Side-chain requirements for a minibinder against a Rhodobacterales type VI secretion protein

The surface covered by the binder is largely helical, with nonpolar side chains bordered by charged and polar ones. It belongs to a type VI secretion system FHA domain-containing protein from Rhodobacterales, and the sequence used may represent a single domain.

Target: MLRGFLQGAGIADASKINLPPEELGRLLGEIARNGTGELMRMLQDRAAVKLFVSDGDRTMRAAEGNNPLKFMADTEQAFEAMFLTPRDGYMTGADGFQNALDDMRRHHKAVIAAMQPALAETLDGLDPGEVERAAGGGVLGGGGRKAWDEFCKRWEARAARGDNGMLDAFIAAFSRHYSEALRRK

Starting design, a three-helix minibinder of 69 residues: SKREELVRRVEEIVERWASRGGLDPEFVRMLFELRDIIAEAGDDEDRLPAPAYSFLEGLREFKEAKRRQ

Predicted structure:
Amino acid sequence: MLRGFLQGAGIADASKINLPPEELGRLLGEIARNGTGELMRMLQDRAAVKLFVSDGDRTMRAAEGNNPLKFMADTEQAFEAMFLTPRDGYMTGADGFQNALDDMRRHHKAVIAAMQPALAETLDGLDPGEVERAAGGGVLGGGGRKAWDEFCKRWEARAARGDNGMLDAFIAAFSRHYSEALRRK
Amino acid sequence: SKREELVRRVEEIVERWASRGGLDPEFVRMLFELRDIIAEAGDDEDRLPAPAYSFLEGLREFKEAKRRQ
């Protein structure tokens, strides 16, 4: 066990280990168990966002290369499949963790990349200056009622796109930008 | 910056139009939440967007609650 740990951790000098072997083993077991549980929760959160964005159009990955962190019912089953009893068609511990971390990295980048353009798109055409100009405003203040009527027209048209008003407009914009960003490497 | 411009756009839209009493209070609250998220994220594209996750979770819960009604 100790030699395998040194090899996997890339440590050439065994004298660098100052923990008792039993304590190191317990530490590694705790990290692996807690890491499995937390990554499963993070991937479940990601899946919920992807389902919310795609409206249920998620595609299940084929059997080979399946990650236990994504498909097992609980932490115990995922931990067993990755570290104790490998199953045909499922990733093992290191591959499973790397795959999950890569997915979470891409997901986080896509969320951040989508927020700003989604908000900008939701607000498009609602800026005071643009609305006042479109309402035929010459001199500031001369078209205040016309500007308000134009704003209400634009607002109502956008809010009518879904059952939850402007929130659905934002969700639609976010979904497009998120999906586009997620496809980028 | 585009981030700073967007923050200002939110503030200008709310100030100009919300005083008329026609804006949905929930949407105004959403605009301010998004403003704060974008301002807090800074220019670091790799920064973890924890507030963004909380915002999206809130939208999902709101949509589910309305569906159950």

All structures and outcomes are computed, with each effect inferred by comparing predicted interfaces, and none is measured. Every variant edits the best design so far and is judged against it.

1. R16→Y + A52→M is predicted to lower affinity. In the binder's first helix, Y16 still lies against target P128 but trades arginine's salt bridge to target E132 for a hydrogen bond. In the third helix, M52 reaches beyond target M115 to V111 and I112, while binder L56 loses M115. The lost charge pair or displaced leucine may outweigh the added packing.

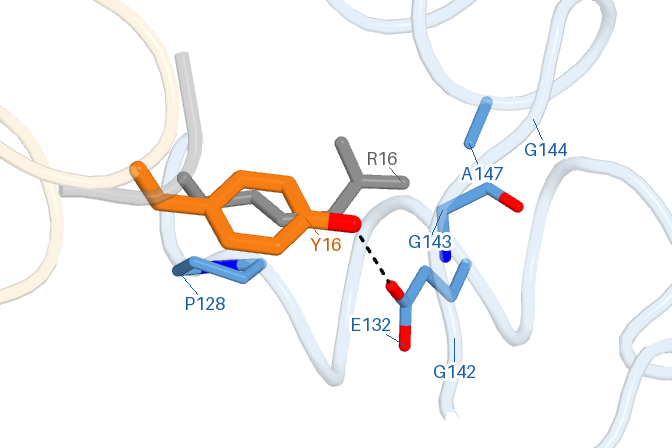
R16→Y near target P128 and E132, with the old side chain gray, the new one orange and target residues blue. Dashes in these pictures mark polar contacts in a single prediction; the description keeps to bonds found in a majority of the models.

2. The model estimates that R3→K + L31→E greatly diminishes binding. Binder R3, in the first helix, only grazes target Q116, whereas L31, in the second, rests on target L123. The variant cannot be placed reliably on the target. Putting a carboxylate at a nonpolar contact seems a likelier cause than exchanging one basic residue for another.

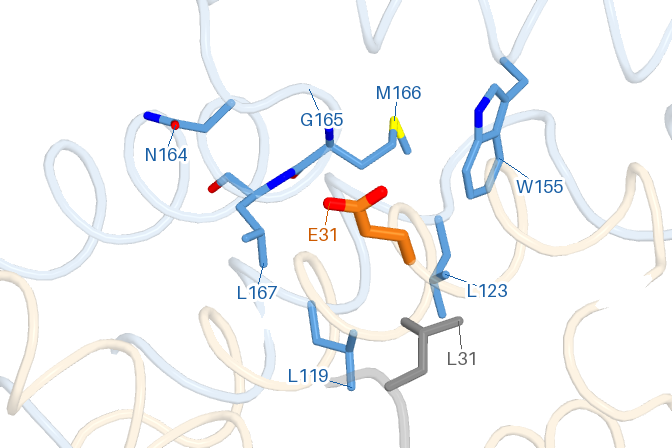
L31→E, overlaid on the earlier design's pose, near target L119 and L123.

3. Introduced into the best design so far, A52→R + F55→M produces a large predicted loss in binding. These third-helix positions originally meet target M115 and F170, respectively, and neither replacement holds a stable contact. Binder Y53 also loses target H108. A long, charged side chain and the removal of an aromatic ring may both unsettle this nonpolar face.

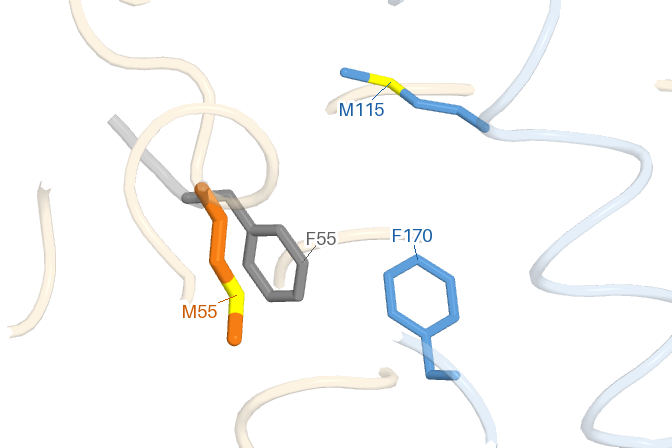
F55→M beside target M115 and F170.

4. For R3→D + R20→K, computed affinity declines sharply. Besides the marginal contact of binder R3 with target Q116, the edits affect R20, which lies against target W148 late in the first helix. No dependable binding arrangement emerges. Lysine lacks arginine's flat guanidinium group, which suits a tryptophan ring, but these modest contacts do not readily explain so large an effect.

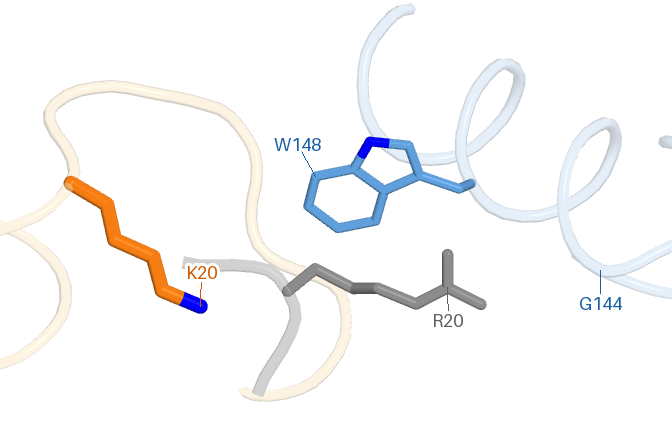
R20→K, overlaid on the earlier design's pose, near target W148.

5. The model estimates that Y53→D + L56→W weakens binding considerably. In the binder's third helix, D53 keeps neither tyrosine's packing nor its hydrogen bond with target H108. W56 retains leucine's partners, target V111, M115 and F174, yet binder L31 loses target L123 and binder L59 loses target F170. The bulky indole may hold neighbouring residues off the surface.

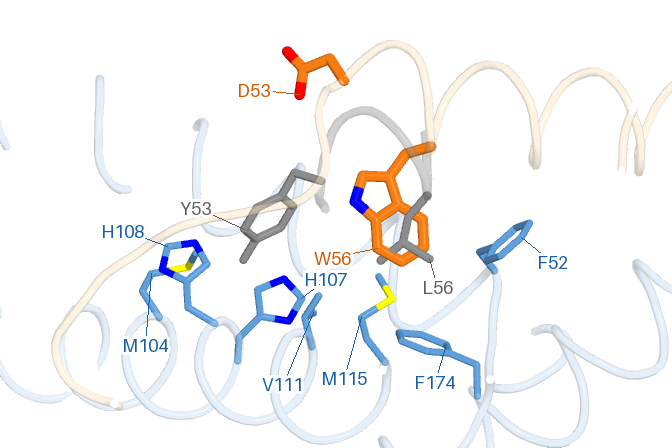
L56→W + Y53→D among target H108, V111, M115 and F174.

6. R9→E + Y53→D brings a large loss in predicted binding. Binder R9, in the first helix, forms a salt bridge with target D127 and a hydrogen bond to the backbone of target L123, while Y53 engages target H108. The variant's placement is uncertain. Glutamate could repel D127, although Y53→D, shared with the preceding variant, may also be responsible.

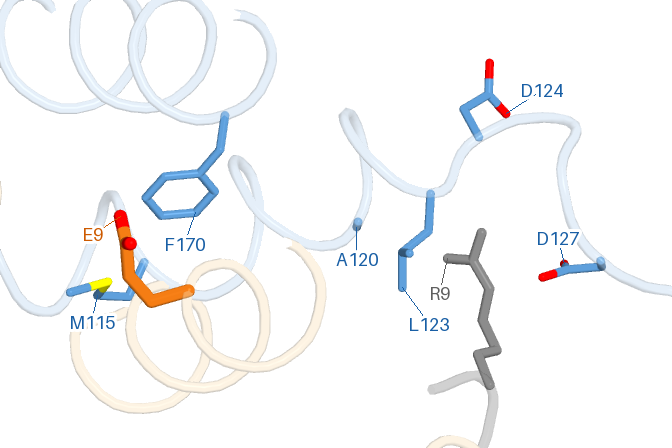
R9→E, overlaid on the earlier design's pose, near target L123 and D127.

7. Predicted affinity falls steeply with R3→H + L31→Y. The original residues brush target Q116 and contact target L123, respectively, and the model finds no trustworthy pose for the variant. Tyrosine, like glutamate earlier, may fit poorly in leucine's nonpolar space, but both come with an edit at binder position 3.

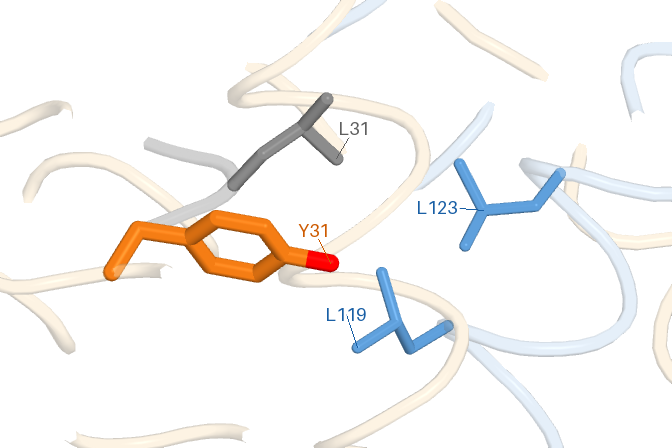
L31→Y, overlaid on the earlier design's pose, near target L119 and L123.

8. The model estimates that I38→F + R60→K markedly reduces binding. In the binder's second helix, F38 adds target M115 to isoleucine's partners, Q116 and L119. In the third, K60 only skims target A48 and F52, where arginine lay against F52. The binder shifts, its L6 leaving target Q116, L119 and A120 as its L23 and P25 reach target W148. These exchanges do not clearly account for the loss.

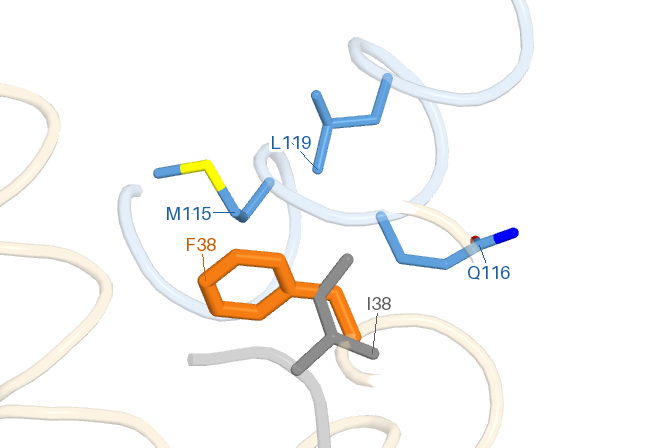
I38→F beside target M115, Q116 and L119.

9. P25→E + Y53→L yields a predicted gain in binding, and both edits are carried forward. Binder position 25, early in the second helix, has no persistent target contact before or after. L53 still lies against target H108 without tyrosine's hydrogen bond. Together with the aspartate variants, this suggests that nonpolar packing matters more here than hydrogen bonding, though E25 could contribute indirectly.

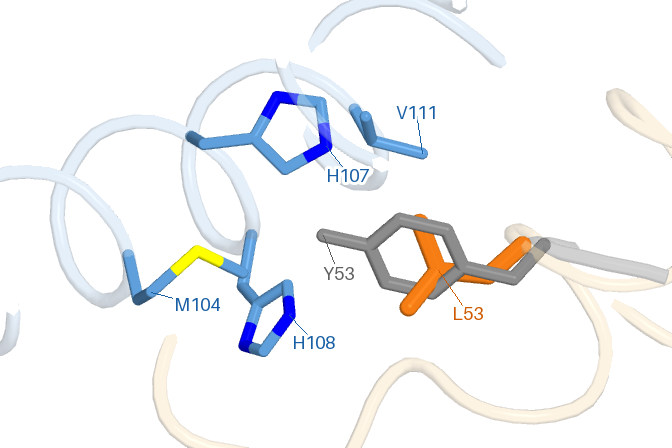
Y53→L beside target H107, H108 and V111.

10. For R3→E + K63→F, modelled affinity drops far below that of the new best design so far. Binder position 3 loses target Q116. Late in the third helix, F63 retains lysine's contacts with target F52 and I171 but cannot form its salt bridge to target D168, and the binder adopts a different pose. Lysine may suit this edge by offering both a nonpolar stem and a charged tip.

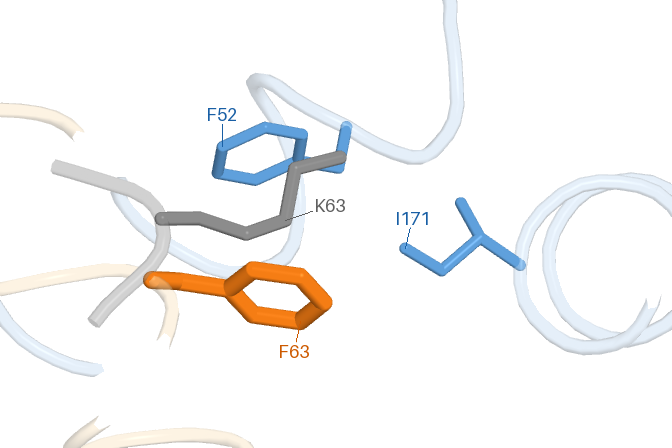
K63→F near target F52 and I171, with the old binder overlaid on the new pose.

11. The model estimates that L31→I + L59→I diminishes binding. Binder position 31 exchanges target L123 for L119, while I59, in the third helix, keeps target F52, F170 and I171 and adds L167. Since both replacements remain nonpolar, shape may be the cause: isoleucine branches closer to the backbone and is less favorable in helices.

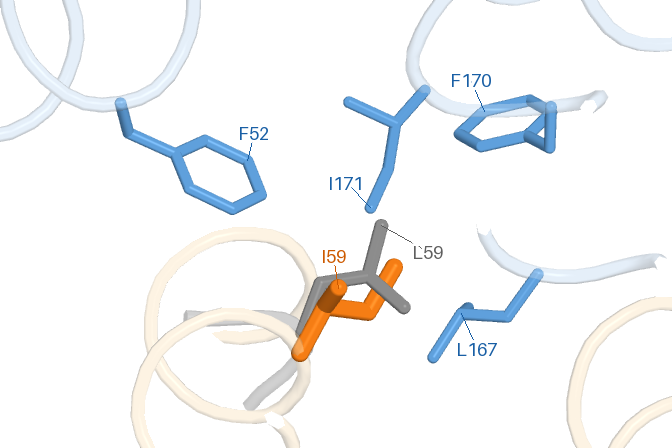
L59→I among target F52, L167, F170 and I171.

12. L6→F + L56→M causes a large predicted loss in binding. In the binder's first helix, F6 retains leucine's contacts with target Q116, L119 and A120. M56 keeps target V111 and F174 but exchanges M115 for V49. Binder I38 loses target L119, although binder L31 gains it. Either replacement may disturb the fit of the helices.

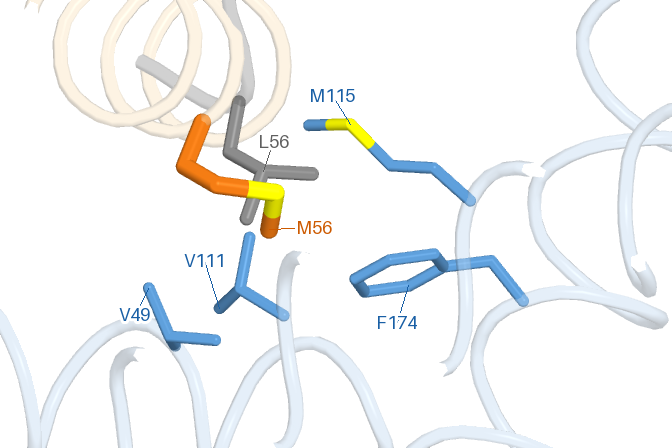
L56→M among target V49, V111, M115 and F174.

13. Computed affinity declines strongly for I38→D + L56→H. Binder I38 lies against target Q116 and L119, and L56 against target V111, M115 and F174, but the variant has no reliable placement. Both edits put polar groups at largely nonpolar contacts, where shedding water is likely to be costly.

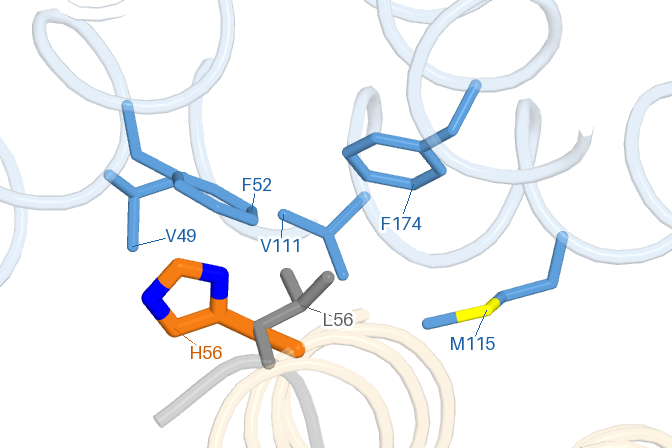
L56→H, overlaid on the earlier design's pose, near target V111, M115 and F174.

14. The model estimates that L56→Y + E64→Q greatly weakens binding. Third-helix position 64 has no lasting target contact in either form. Binder Y56 touches target V49 and V111 but gives up M115 and F174, while binder L59 loses target F170 and binder R60 loses target F52. The ring probably fits poorly, consistent with the other replacements of this leucine.

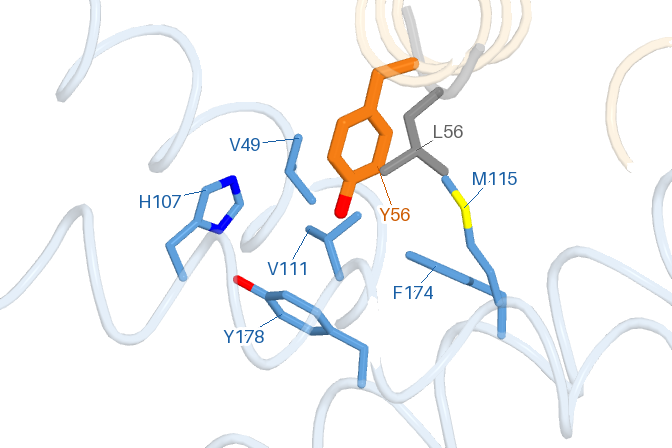
L56→Y among target V49, V111, M115 and F174.

15. P49→V + P51→V produces a predicted gain in binding, and both edits are kept. Early in the third helix, binder V49 preserves proline's contacts with target H108 and I112, while position 51 still makes no consistent contact. The binder shifts: its L6 leaves target Q116, L119 and A120, its W17 reaches target L167, and its D24 meets target G165 and hydrogen-bonds to the M166 backbone. Removing the prolines may let the helix settle differently, but neither edit is tested alone.

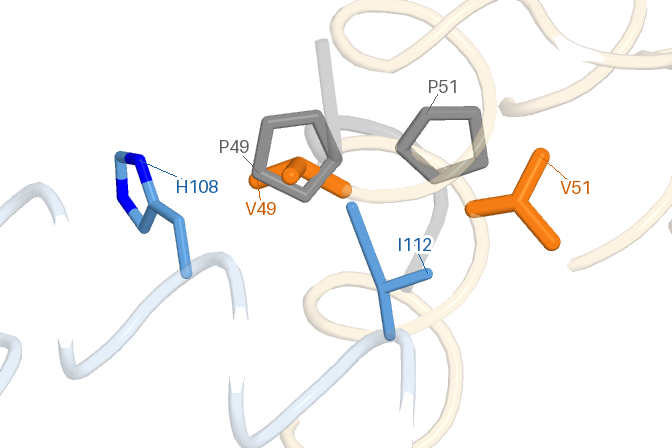
P49→V + P51→V near target H108 and I112.

The best design overall carries P25→E + P49→V + P51→V + Y53→L. Its interface is modelled with confidence, and its predicted binding is far better than at the start.

Final design: SKREELVRRVEEIVERWASRGGLDEEFVRMLFELRDIIAEAGDDEDRLVAVALSFLEGLREFKEAKRRQ

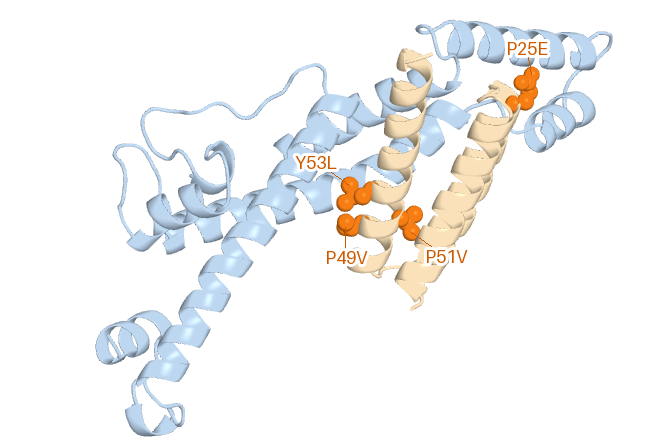
The final complex, with the target pale blue, the binder pale orange and side chains that differ from the start shown as orange spheres.

Because all edits come in pairs, preferences at single positions remain inferences. The predictions favor a nonpolar face on the binder's second and third helices. Leucine suits position 31, against target L119, L123 and F170; position 56, against target M115 and F174; and position 59, against target F52, L167 and F170. Binder F55 adds aromatic packing on target F170, while the aliphatic I38, V49 and L53 cover target Q116, H108, I112 and V111. At the rim, the predictions favor binder K63 paired with target D168 and R60 against target F52, with binder D24 accepting a hydrogen bond from the backbone of target M166.

The predictions argue against charged or polar groups within the nonpolar face, aromatic rings at binder positions 31, 38 and 56, and the removal of salt bridges. Even conservative replacements of the central leucines accompany predicted losses, suggesting that this surface favors a close match in shape as well as hydrophobicity.